Engineer: How does a small helical binder grip an open face of strands and loops, where greasy side chains lie among charged ones? The target is the bacterial ATP synthase epsilon chain: MTDAIELEIITSREVVLRTEIKDLYIPAFLGEAGVLSHHLPYLSLLNAGEISYLKPDGTRLFLFSGEGFLEVRDNRIALIIDTFEHGEDLREEDLQKQMQETEKRIKSSFQGAITPSELQVELLRQRELRLKLAICKKIKGK

The starting minibinder is: QKDYDPETVANAAEMLRERAEENGVDYEDEEGLDLEEALEEAKSSPEKLLKLKKGINAAVRAQ

A model of the two together, with the target as the first chain:
């Protein structure tokens, strides 16, 4: 009986995680998608967001992923992503502080204190922080 | 260092080509490479692949 799947996470030039899992949930471009053992071949673009997977011991782990790709083939999953953070390493207090700073910078744009391109950077960071804060709540919550 | 399946990276690059074609993207990277040249380099480099994805996404949003 072999219902495990091999997960690899690849960033830039190296594999940063290789582990066995039971399932994987990803932020595919059309919405959340699940991958189980012996899934048919599948290739997708990934948006930045929450990834979760079930370990063989029954624990579910969460992580934040940047943009990337997913390939499922031969009962293996490869993620090619630009950033990767374990959910349990995320610190809600630090993220809330960063959110406050980002919101102050966004607010100052209405007074001309930052350029439109700087505003775009701050808006993307705000979205990233919201995604990470949501992961923190899932880990703490029900 | 390079112990991932190279076909995985190549397949992802082909998916980016399809996305760019579907959206009619006119792409040029910061080094002056057009879409086909950038795709060819991305097929062997996760770094360049991820950079190209960001560039194509930005070009799609600009339309």
């Amino acid at each position: 009986m072999t219902d495990a799947i091999e997960l690899e996470i690849i960033t830039s030039r190296e594999v940063v995680l290789r582990t066995e899992i039971k399932d994987l949930y990803i932020p595919a471009f059309l919405g959340e998608a699940g991958v189980l053992s012996h899934h048919l071949p599948y290739l997708s673009l990934l948006n930045a967001g929450e990834i979760s997977y079930l370990k063989p011991d029954g624990t579910r782990l969460f992580l934040f992923s940047g943009e990337g790709f997913l390939e499922v083939r031969d009962n293996r999953i490869a993620l090619i992503i630009d950033t990767f953070e374990h959910g349990e390493d995320l610190r809600e207090e630090d993220l809330q502080k960063q959110m406050q700073e980002t919101e102050k910078r966004i607010k100052s744009s209405f007074q001309g204190a930052i350029t439109p391109s700087e505003l775009q950077v701050e808006l993307l960071r705000q979205r990233e922080l919201r995604l990470k804060l949501a992961i923190c709540k899932k880990i703490k919550g029900k | 260092q390079k112990d991932y399946d190279p076909e995985t990276v190549a397949n992802a690059a082909e998916m980016l080509r399809e996305r760019a074609e579907e959206n009619g993207v006119d792409y040029e990277d910061e080094e002056g490479l057009d879409l086909e040249e950038a795709l060819e380099e991305a097929k062997s480099s996760p770094e360049k692949l991820l950079k190209l994805k960001k560039g194509i996404n930005a070009a799609v949003r600009a339309q």

Analyst: It has to cover the greasy patches while leaving polar groups a partner or access to water. All structures and outcomes here are computed, not measured, and may be mistaken.

Engineer: Does tyrosine in place of the binder's Arg19 compromise binding relative to the start?

Analyst: No, it's a predicted improvement. In the first helix, Arg19 only grazes target Leu45, whereas tyrosine rests against it, and binder Met15 gains contact with target Phe69. A ring probably covers this greasy spot better than a charged chain. This becomes the working design.

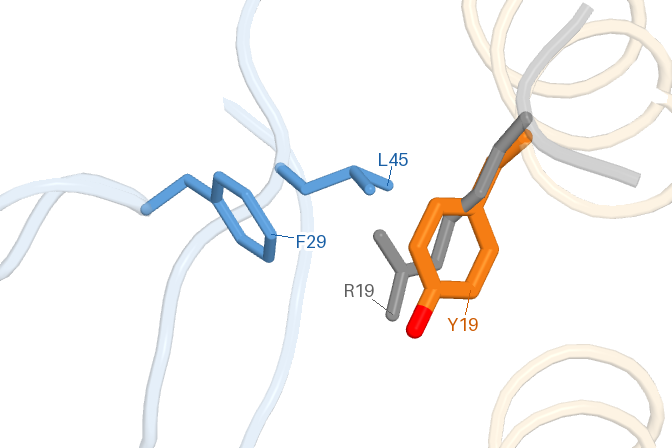
Tyrosine in place of Arg19 near target Phe29 and Leu45, with the old side chain gray, the new one orange and target residues blue. Here and below, any dashes link polar atoms that lie close in one sampled model; the text goes by what most predictions agree on, which may be fewer bonds.

Engineer: Might a design with arginine in place of Lys53 be expected to bind more poorly?

Analyst: No; predicted binding is similar. Both residues reach from the third helix to target Leu45 and Phe69. Arginine hydrogen-bonds to the target backbone at Leu46 and Gly68 but lacks lysine's salt bridge to Glu67, perhaps an even trade. Lysine stays.

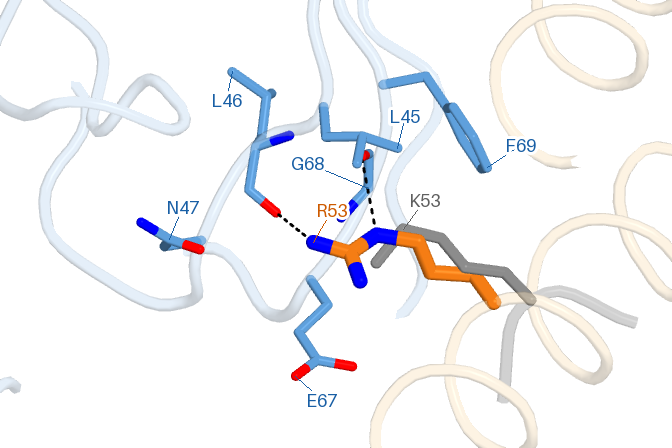
Arginine in place of Lys53, with target Leu45, Leu46, Glu67, Gly68 and Phe69.

Engineer: Up, down or flat: binding with lysine in place of Pro46?

Analyst: Sharply down, in the prediction. This third-helix proline nestles against target Ile10 and Ser12. Lysine touches Ile10 and Ile80 instead, while binder Tyr4 loses target Ile10 and binder Thr8 loses target Arg73 and Ile80. A long, charged chain seems to disturb a snug corner, so proline stays.

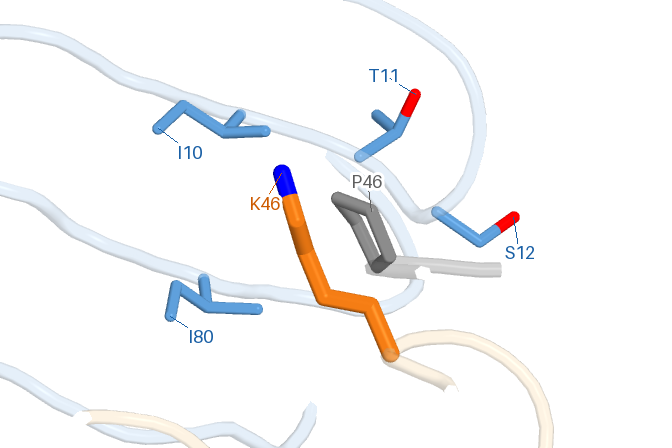
Lysine in place of Pro46, with target Ile10, Thr11, Ser12 and Ile80.

Engineer: How does valine in place of Met15 compare with the working design?

Analyst: It probably matches it. Valine keeps this first-helix position against target Leu43, Ser44 and Leu45 but falls short of Phe69, while binder Asn11 picks up target Leu43. A smaller hydrophobic group apparently suffices, but it isn't adopted.

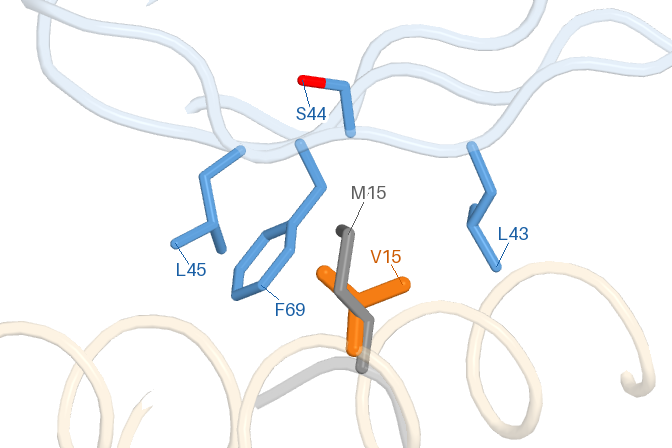
Valine in place of Met15, with target Leu43, Ser44, Leu45 and Phe69.

Engineer: What's the effect of asparagine in place of Ala12 together with tryptophan in place of Tyr19?

Analyst: Negative, and strongly so in the prediction. Ala12 sits against target Phe69 and Tyr19 against target Leu45, but the variant cannot be placed reliably. A polar amide might crowd Phe69, or tryptophan might be too bulky; the effects can't be separated. Neither is kept.

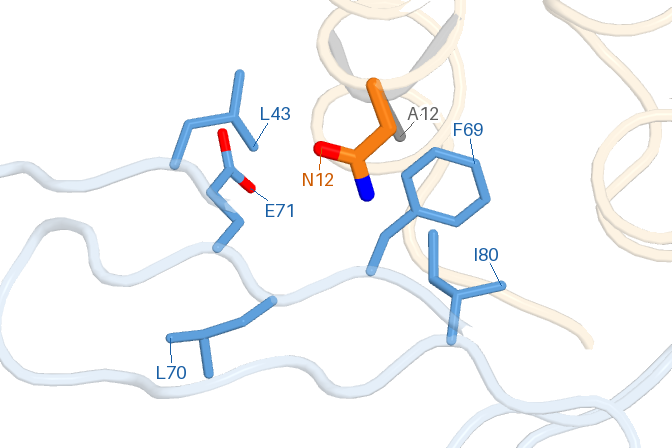
Asparagine in place of Ala12, laid onto the earlier design's pose, near target Leu43, Phe69, Glu71 and Ile80.

Engineer: Does leucine in place of Met15, with arginine in place of Lys53, compromise binding?

Analyst: No, the pair is a predicted improvement. Leucine holds target Leu43, Ser44 and Leu45, though not Phe69. Arginine again trades the Glu67 salt bridge for hydrogen bonds to the target backbone. Since arginine alone changes little, the gain may come from leucine's less flexible shape or from the combination. Both join the working design.

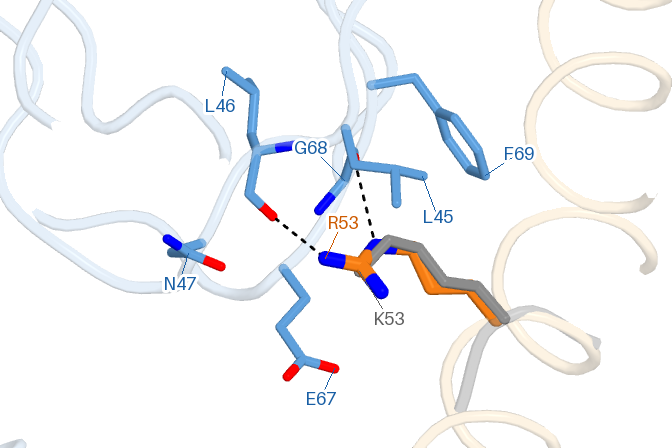
Arginine in place of Lys53 in the double mutant, with target Leu45, Leu46, Glu67, Gly68 and Phe69.

Engineer: Might serine in place of Asp5, plus arginine in place of Leu16, be expected to weaken binding?

Analyst: Yes, far poorer binding is expected. Asp5, in the opening loop, forms a salt bridge with target Arg73, and Leu16, in the first helix, leans on target Phe69. The variant has no trustworthy modelled position. Losing a charge pair or pushing a charge onto a greasy patch could each be responsible, and both mutations are dropped.

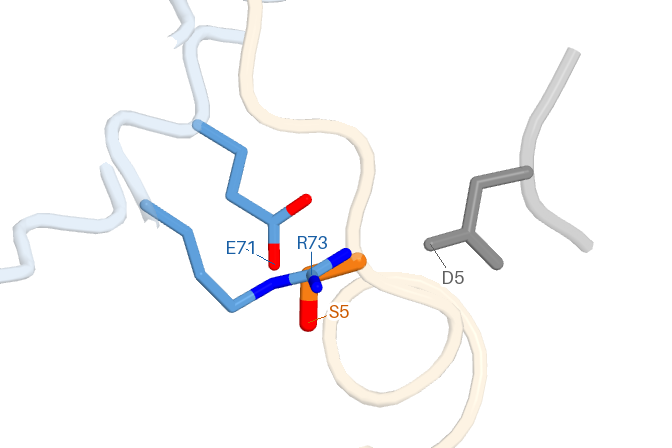
Serine in place of Asp5, laid onto the earlier design's pose, near target Glu71 and Arg73.

Engineer: Is binding up, down or flat with serine in place of Lys2?

Analyst: Flat, as modelled. Neither residue makes lasting contact with the target from this part of the loop, so there seems little to gain or lose. Lysine remains.

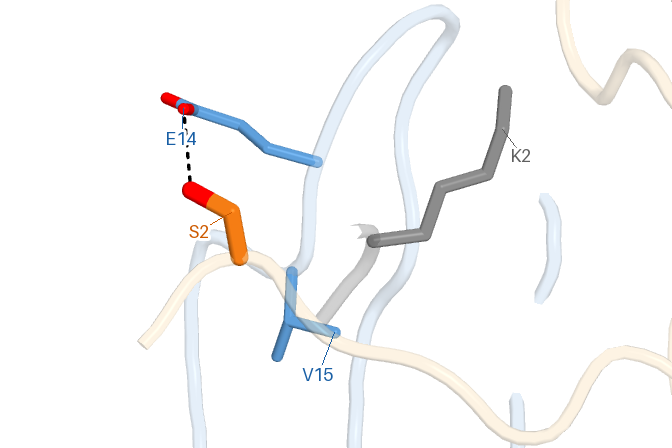
Serine in place of Lys2, with the old binder laid onto the new pose, near target Glu14 and Val15.

Engineer: How do you evaluate serine in place of Gln1?

Analyst: It probably outperforms the working design. Glutamine has no stable partner, whereas serine makes a backbone hydrogen bond with target Arg18. Binder Lys2 now forms a salt bridge with target Glu14 and pairs backbones with Val15. The smaller residue may let the tail settle along the target's strand. Serine is carried forward.

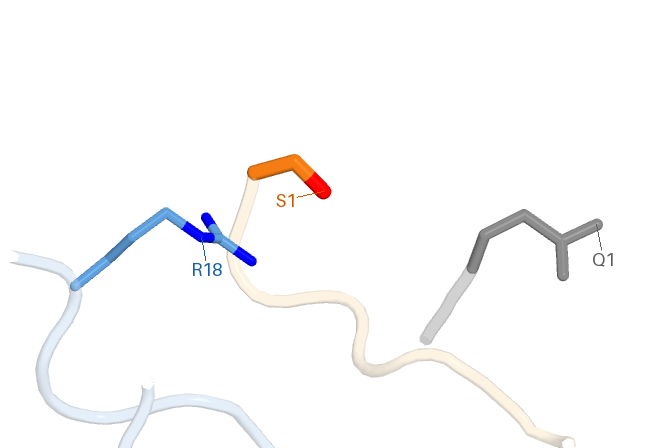
Serine in place of Gln1, with the old binder laid onto the new pose, near target Arg18.

Engineer: What's the effect, of leucine in place of Asn11 and asparagine in place of Pro46?

Analyst: Negative, by a wide predicted margin. In the first helix, Asn11 hydrogen-bonds to target Glu71; leucine cannot, and merely brushes target Leu43. Asn46 keeps target Ser12 but loses Ile10. Binder Arg53 gains a hydrogen bond to target Asn47, yet the tail loses its backbone bonds to Val15 and Arg18. Either mutation could contribute, and neither is kept.

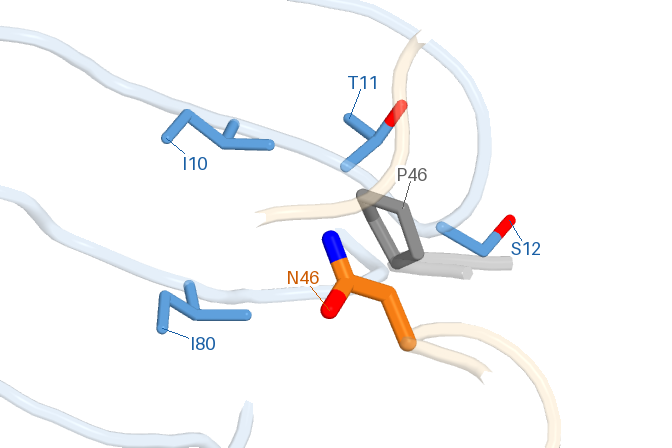
Asparagine in place of Pro46, with target Ile10, Thr11, Ser12 and Ile80.

Engineer: Does leucine in place of Tyr4 compromise binding?

Analyst: Yes, it's predicted to. This loop tyrosine spans target Ile10 and Arg13, while leucine reaches only Ile10. Binder Ser1 also loses target Arg18, and binder Lys2 loses target Glu14. The broad ring may brace the whole tail, and it stays.

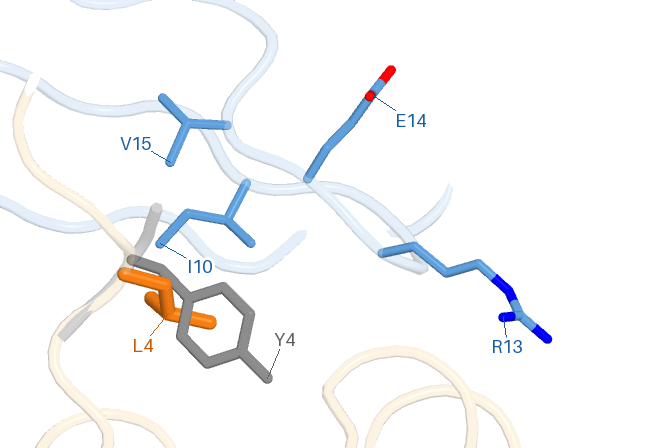
Leucine in place of Tyr4, with target Ile10, Arg13, Glu14 and Val15.

Engineer: Might a design with asparagine in place of Leu16 bind more poorly?

Analyst: Yes, much poorer binding is expected. Asparagine still touches target Phe69, but an amide is probably a poor partner for that ring and costly to shield from water. The binder's tail also loses contacts with target Glu14 and Arg18. Leucine is retained.

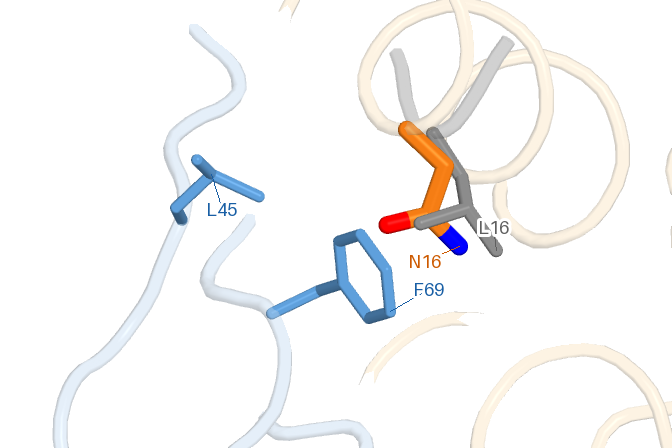
Asparagine in place of Leu16, with target Leu45 and Phe69.

Engineer: Up, down or flat for asparagine in place of Lys2?

Analyst: Flat, by prediction. Asparagine gives up the packing and salt bridge with target Glu14 but preserves the backbone pairing with Val15. That suggests the charge pair adds little, perhaps because water competes for it. The working design keeps lysine.

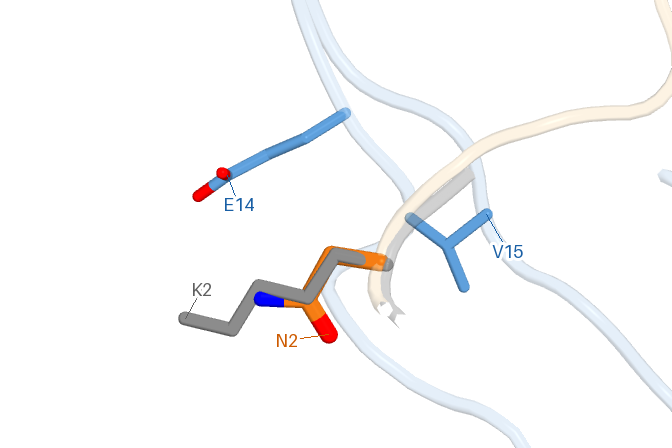
Asparagine in place of Lys2, with target Glu14 and Val15.

Engineer: How does threonine in place of Arg53 measure up?

Analyst: It probably underperforms. In the working design's current model, arginine lies across target Leu45 and Phe69, hydrogen-bonds to the Leu46 backbone and forms a salt bridge with Glu67. Threonine touches only Phe69, and binder Leu50 loses that ring. Length and a positive tip, shared by lysine and arginine, appear to matter. Arginine stays.

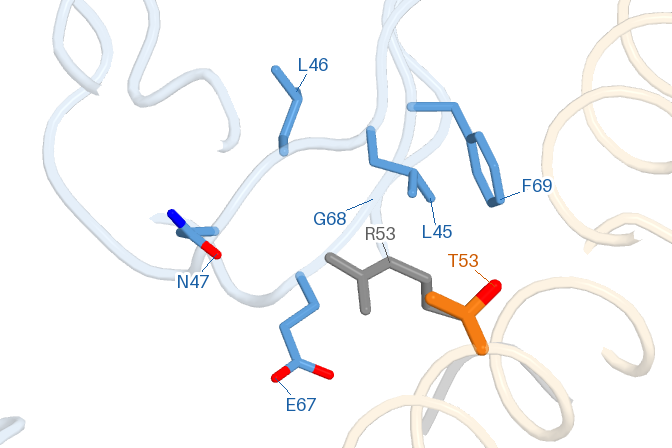
Threonine in place of Arg53, with target Leu45, Leu46, Glu67, Gly68 and Phe69.

Engineer: A verdict on phenylalanine in place of Asp3, combined with asparagine in place of Leu49?

Analyst: Negative, heavily so in the prediction. Asp3 makes a backbone hydrogen bond with target Arg18, and Leu49, in the third helix, covers target Phe69 and Ile80. No dependable arrangement emerges for the variant. An amide on that greasy patch is a plausible cause, but the pair doesn't isolate it. Both are set aside.

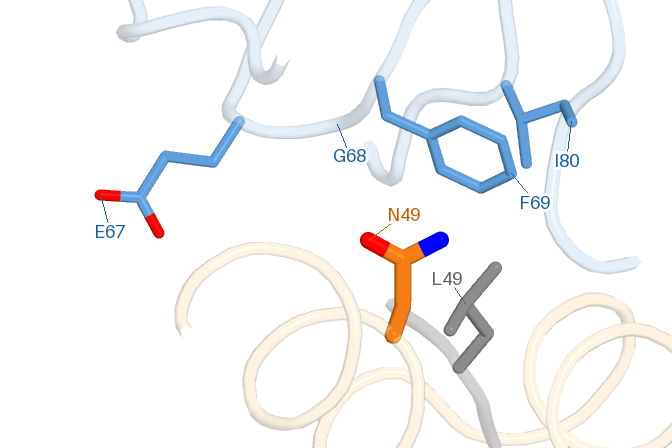
Asparagine in place of Leu49, with target Glu67, Gly68, Phe69 and Ile80.

Engineer: Does arginine in place of Asp3 compromise binding?

Analyst: No, it's predicted to match the working design. The backbone hydrogen bond with target Arg18 survives the charge reversal, so this side chain seems to matter little. Farther away, binder Arg61 loses its salt bridge with target Glu67 at no evident cost. Aspartate stays.

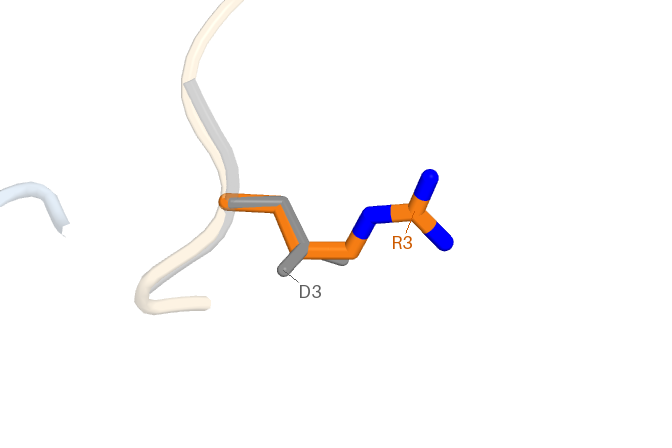
Arginine in place of Asp3, with no target residue close enough to be drawn.

Engineer: Which design comes out best overall?

Analyst: The one carrying Ser1, Leu15, Tyr19 and Arg53, which is confidently placed and predicted to bind far better than the start: SKDYDPETVANAAELLREYAEENGVDYEDEEGLDLEEALEEAKSSPEKLLKLRKGINAAVRAQ

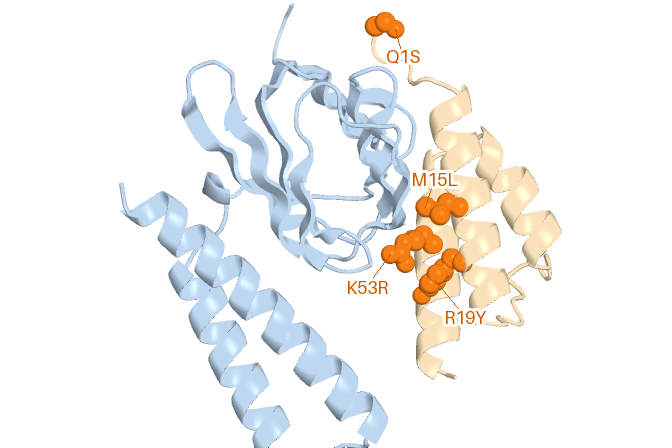
The final complex, with the target pale blue, the binder pale orange and side chains that differ from the start as orange spheres.

Engineer: So what does this target want from a binder?

Analyst: The predictions favor hydrophobic cover for the target's Phe69, Leu45 and Ile80, supplied by the binder's Ala12, Leu15, Leu16, Tyr19, Leu49 and Leu50. They favor compact Pro46 and aromatic Tyr4 beside target Ile10, and a long, positive residue at binder position 53, reaching toward target Glu67. Serine at binder position 1 appears to help the tail lie along the target, while positions 2 and 3 tolerate the single changes tried.

Around the rim, the model pairs binder Asp5, Thr8 and Asn11 with target Arg73 and Glu71, though none is tested alone. The predictions argue against polar replacements for the binder's hydrophobic contacts with Phe69, most clearly at position 16, and against giving up Pro46, losing the ring at position 4 or shortening position 53.